# Designing a nanobody against a Bacillus metallophosphoesterase

The surface covered by this nanobody consisted of several β-strands, an adjoining loop and one side of a helix. It belonged to a metallophosphoesterase from Bacillus sp. MUM 116, possibly to a single domain of it. All structures here were modelled, so every effect on binding is a prediction rather than a measurement.

Target: MMIDPNQIFEQSKDVIVSNMGQEKVMLSIANGRYYNLGELGGDIWELLCEPKTINQLISELLEVYDVDRVQCEQQVSTFLRHLFEEQLIKFS

Starting nanobody: EVQLVESGGGLVQAGDSLRLSCTASGRLSSRAIAAWFRQAPGKEREFVSVIVVATGVSDYADSVRGRFSISADSAKNTVYLQMNSLKPEDTAVYYCAVLEIRPNKFGTRFSDFEHWGQGTQVTVSS

Residues are numbered sequentially along each chain, not by an antibody scheme. The binder's CDR3 formed backbone hydrogen bonds along target Gly32 to Asn36, while CDR2 lay over target Ile16, Ser18 and Met20. Each mutant was made from the running best and compared with it.

## 1. p.Phe110Pro

Predicted affinity fell sharply. In CDR3, Phe110 had rested against target Leu27, Ile29, Gly32, Arg33 and Tyr34, with a backbone hydrogen bond to Gly32. The mutant could not be placed reliably on the target, plausibly because proline lacks both the aromatic ring and a backbone NH.

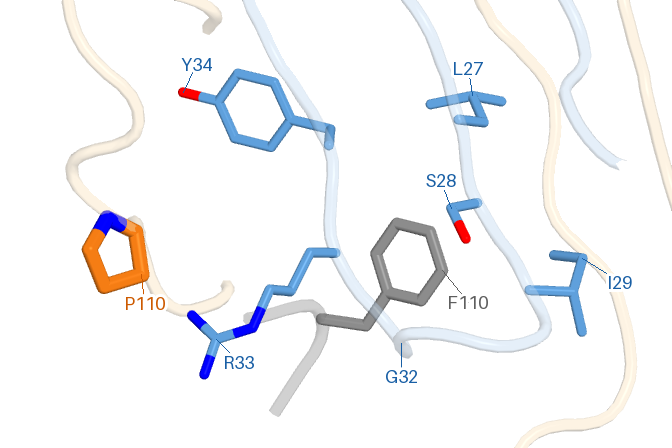
Mutation p.Phe110Pro, overlaid on the earlier pose near target Leu27, Ile29 and Gly32 to Tyr34, with the old side chain gray, the new one orange and target residues blue. Here and below, any dashes link polar atoms that lie close in one sampled model; some don't hold up in repeat predictions, and the text doesn't count them.

## 2. p.Ala54Leu

Predicted affinity hardly moved. In CDR2, alanine had only grazed target Met20, whereas leucine packed against it. The fuller hydrophobic contact brought no evident benefit.

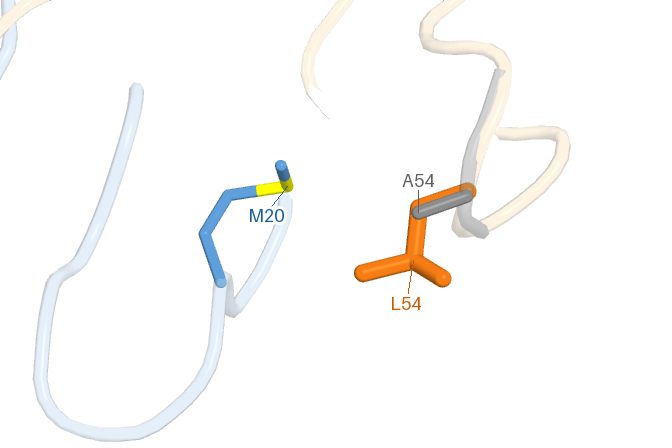
Mutation p.Ala54Leu beside target Met20.

## 3. p.Thr108Lys

The calculation was indifferent to this mutant. Both residues leaned on target Tyr34 and paired with its backbone, a bond that lysine can form as readily as threonine. Nearby, binder Ile101 reached target Asn36, while binder Phe110 lost contact with Tyr34.

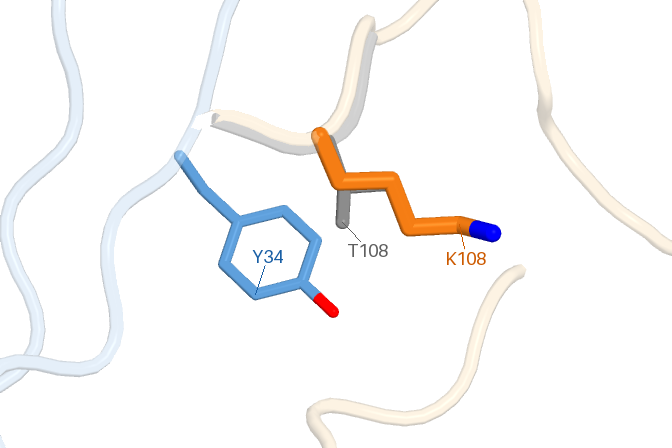
Mutation p.Thr108Lys next to target Tyr34.

## 4. p.Ser58Tyr

This mutant was expected to bind about as well as the running best. Serine and tyrosine alike only brushed target Ile16 from CDR2, so the added ring apparently found little to grip.

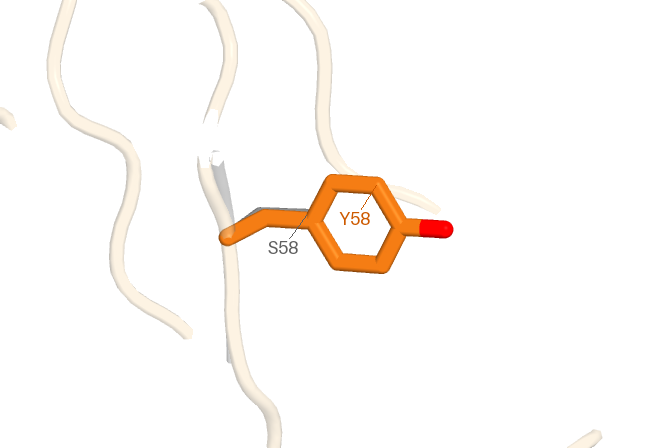
Mutation p.Ser58Tyr, with no target residue near enough to draw.

## 5. p.Phe113Met

Predicted affinity rose, and the mutant became the running best. Neither side chain at this CDR3 position touched the target consistently. Binder Ile101 gained contact with target Asn36, and binder Val50 lost target Leu27. These shifts did not explain the gain, although methionine may have let the loop settle differently.

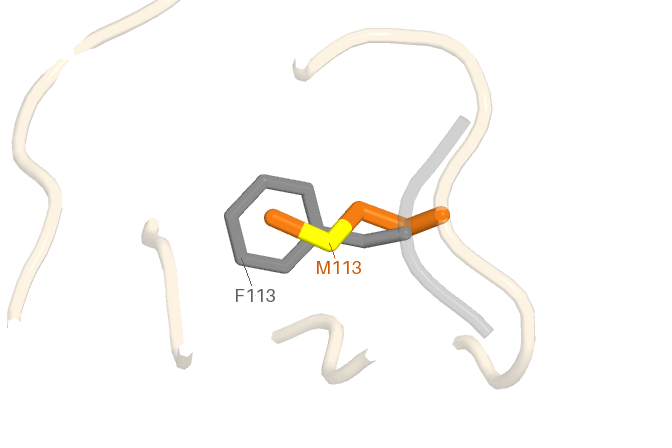
Mutation p.Phe113Met, with no target residue within drawing range.

## 6. p.Gly107Gln

The calculation disfavored this mutation. In CDR3, glycine had hydrogen-bonded through its backbone to target Arg33 and Tyr34. Glutamine bonded to target Arg33 and Glu86 and packed against Arg33 and Tyr35, but lost the backbone pairing with Tyr34. The new contacts apparently could not compensate for that loss.

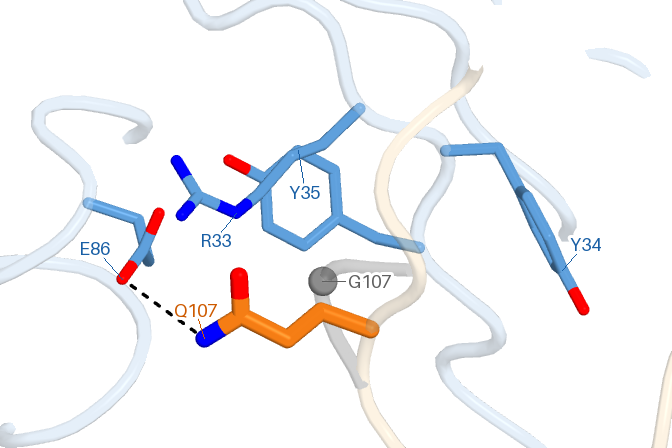
Mutation p.Gly107Gln among target Arg33, Tyr34, Tyr35 and Glu86.

## 7. p.Asp59Ala

Predicted binding stayed level. In CDR2, aspartate had lain against target Ile16 and Ile29, and alanine kept only Ile29. A carboxylate offers little to such hydrocarbon neighbors, which may explain why it was dispensable.

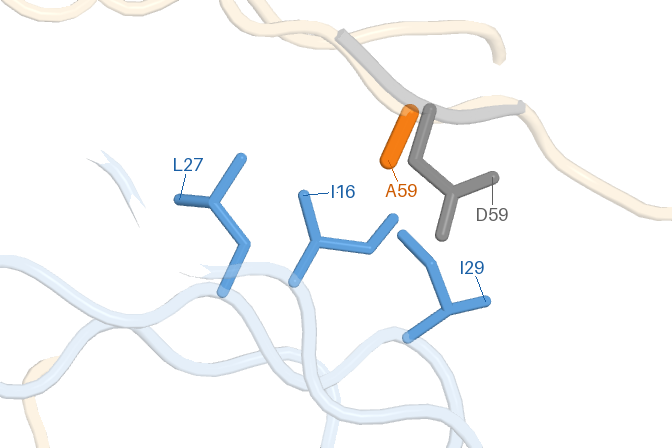
Mutation p.Asp59Ala near target Ile16, Leu27 and Ile29.

## 8. p.Arg102Pro

The result was a far poorer predicted binder. In CDR3, Arg102 had made backbone hydrogen bonds to target Tyr34 and Asn36, and proline retained only the latter. That loss alone seemed too small for the effect; proline's rigid ring may also have strained the loop.

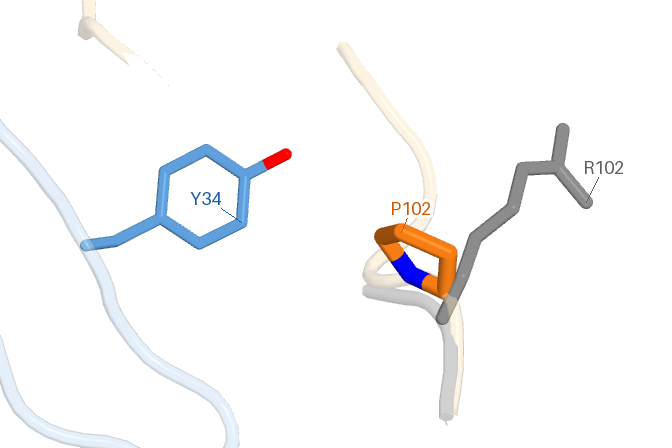
Mutation p.Arg102Pro beside target Tyr34.

## 9. p.Thr108Ser/p.Phe110Trp

Together, these mutations were predicted to impair binding. Ser108 preserved threonine's packing and backbone bond with target Tyr34. Trp110 kept the bond to target Gly32 and reached Ile29, but lost contact with Tyr34. The larger ring may have fitted less well, though neither mutation was tested alone.

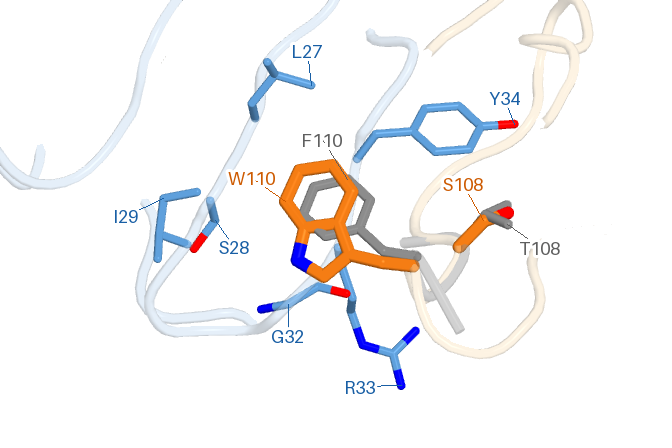
Mutations p.Thr108Ser/p.Phe110Trp with target Leu27 to Ile29 and Gly32 to Tyr34.

## 10. p.Gly107Met

This mutant was expected to be a weaker binder. Methionine pressed against target Arg33 and Tyr35, but glycine's backbone bonds to Arg33 and Tyr34 disappeared. A polar and a hydrophobic side chain had now both disrupted the pairing, suggesting that it depended on glycine's small size or conformational freedom.

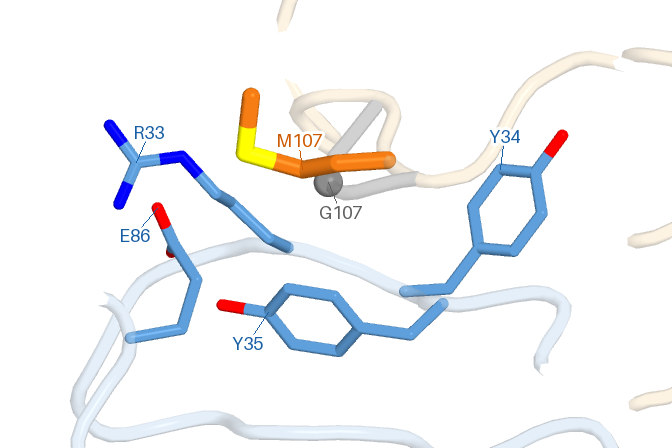
Mutation p.Gly107Met with target Arg33, Tyr34, Tyr35 and Glu86.

## 11. p.Arg109Lys

Predicted affinity was essentially unchanged. Both CDR3 side chains lay against target Arg33, putting positive charges close together. The swap preserved the packing and any repulsion alike.

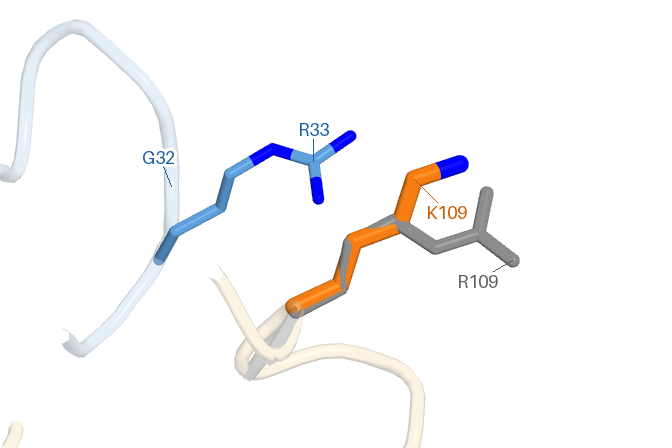
Mutation p.Arg109Lys near target Gly32 and Arg33.

## 12. p.Leu99Asp

The calculation favored this mutant, which became the running best and retained Met113. In CDR3, leucine had packed against target Tyr34, whereas aspartate hydrogen-bonded to it. A carboxylate is a good partner for a tyrosine hydroxyl, a plausible source of the gain. Binder Phe110 also picked up target Ser28 and Ile29, while binder Arg102 lost its bond to Tyr34.

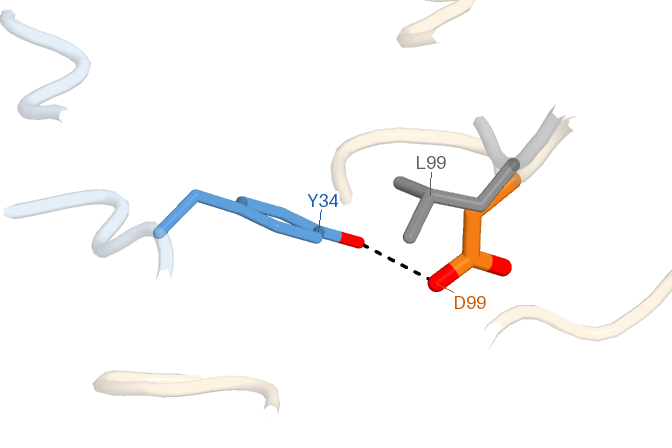
Mutation p.Leu99Asp next to target Tyr34.

## 13. p.Ser111Asp

The calculation showed no real preference. Neither serine nor aspartate at this CDR3 position stayed in contact with the target, so the added charge had no obvious partner there.

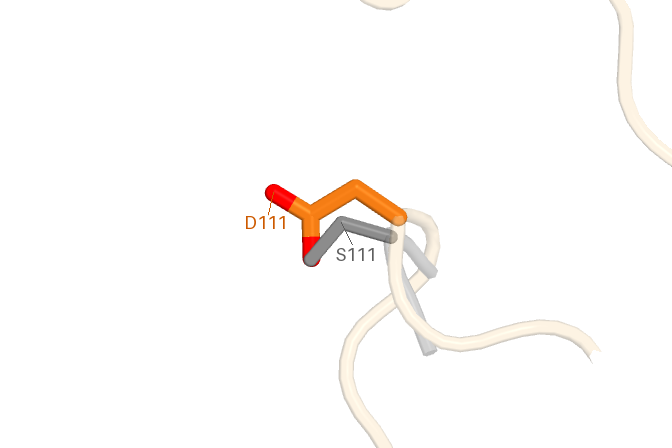
Mutation p.Ser111Asp, with no target residue close enough to show.

## 14. p.Arg102Lys

Predicted affinity held steady. Lysine preserved the hydrogen bond to target Asn36. Because that bond used the binder's backbone, arginine's particular side chain was apparently unnecessary.

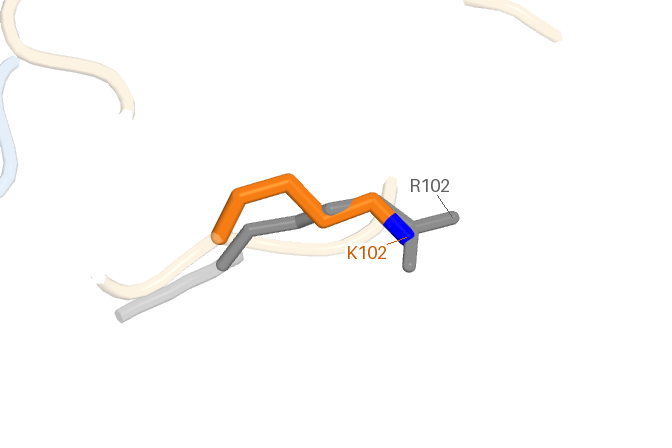
Mutation p.Arg102Lys, with no target residue near enough to appear.

## 15. p.Val52Tyr/p.Arg102Gly

This pair was predicted to improve binding and joined Asp99 and Met113 in the running best. In CDR2, Tyr52 kept valine's contacts with target Ser18 and Met20 and extended to Val25. Gly102 maintained the backbone bond to target Asn36, while binder Phe106 lost target Leu37 and Leu83. Broader packing or a more flexible loop could have helped, but the two contributions were not separated.

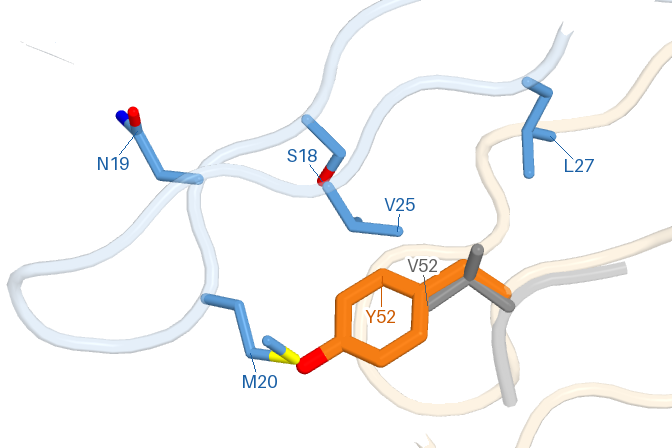
Mutation p.Val52Tyr with target Ser18, Asn19, Met20, Val25 and Leu27.

## 16. p.Phe110Met

Predicted affinity fell, so the running best stood. Methionine kept the backbone bond to target Gly32 and packed against Ile29, Gly32 and Tyr34, but lost phenylalanine's contacts with Ser28 and Arg33. A flexible chain probably filled this site less well than a flat ring.

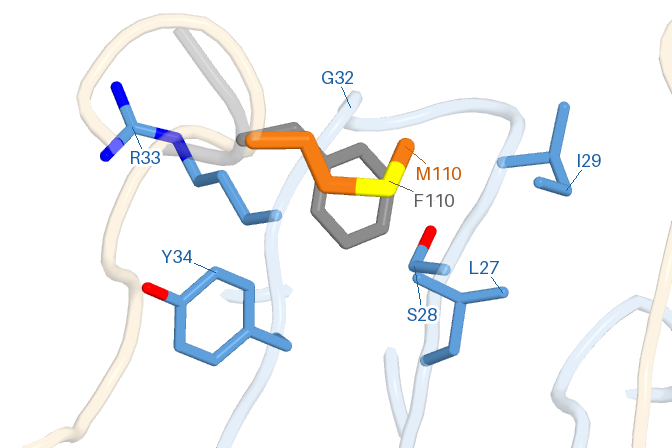
Mutation p.Phe110Met with target Leu27 to Ile29 and Gly32 to Tyr34.

## The final design and what the target wanted

The best design overall was mutant 15, carrying p.Val52Tyr/p.Leu99Asp/p.Arg102Gly/p.Phe113Met. It was a far better predicted binder than the start, and its interface was modelled with confidence.

Final nanobody: EVQLVESGGGLVQAGDSLRLSCTASGRLSSRAIAAWFRQAPGKEREFVSVIYVATGVSDYADSVRGRFSISADSAKNTVYLQMNSLKPEDTAVYYCAVDEIGPNKFGTRFSDMEHWGQGTQVTVSS

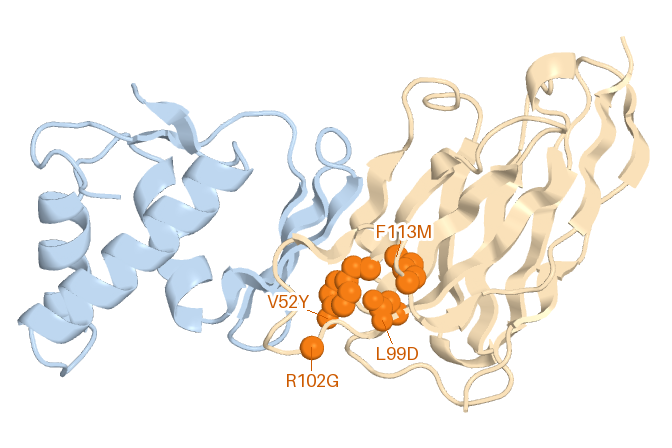
The final complex, with the target pale blue, the binder pale orange and the mutated side chains as orange spheres.

The predictions favored preserving CDR3's backbone bonds to target Gly32 to Asn36, made by binder residues including Gly102, Lys105, Gly107, Thr108 and Phe110. They preferred glycine at binder position 107, phenylalanine at 110, and an aspartate at 99 to hydrogen-bond with target Tyr34. Methionine was favored at 113, for unclear reasons, and the larger Tyr52 was favored in combination with Gly102.

Other binder residues carried the interface but were never varied, notably Arg31 in a salt bridge with target Glu23, Ile101 on the strands, and Phe106 against target Tyr35, Phe79 and His82. The single substitutions tried at binder positions 54, 58, 59, 108, 109 and 111 made little predicted difference.

The calculations argued most strongly against proline at binder positions 102 and 110. They also disfavored long side chains at 107, methionine at 110, and tryptophan at 110 when paired with Ser108. Extra side-chain contacts were not predicted to pay when they cost backbone pairing at position 107.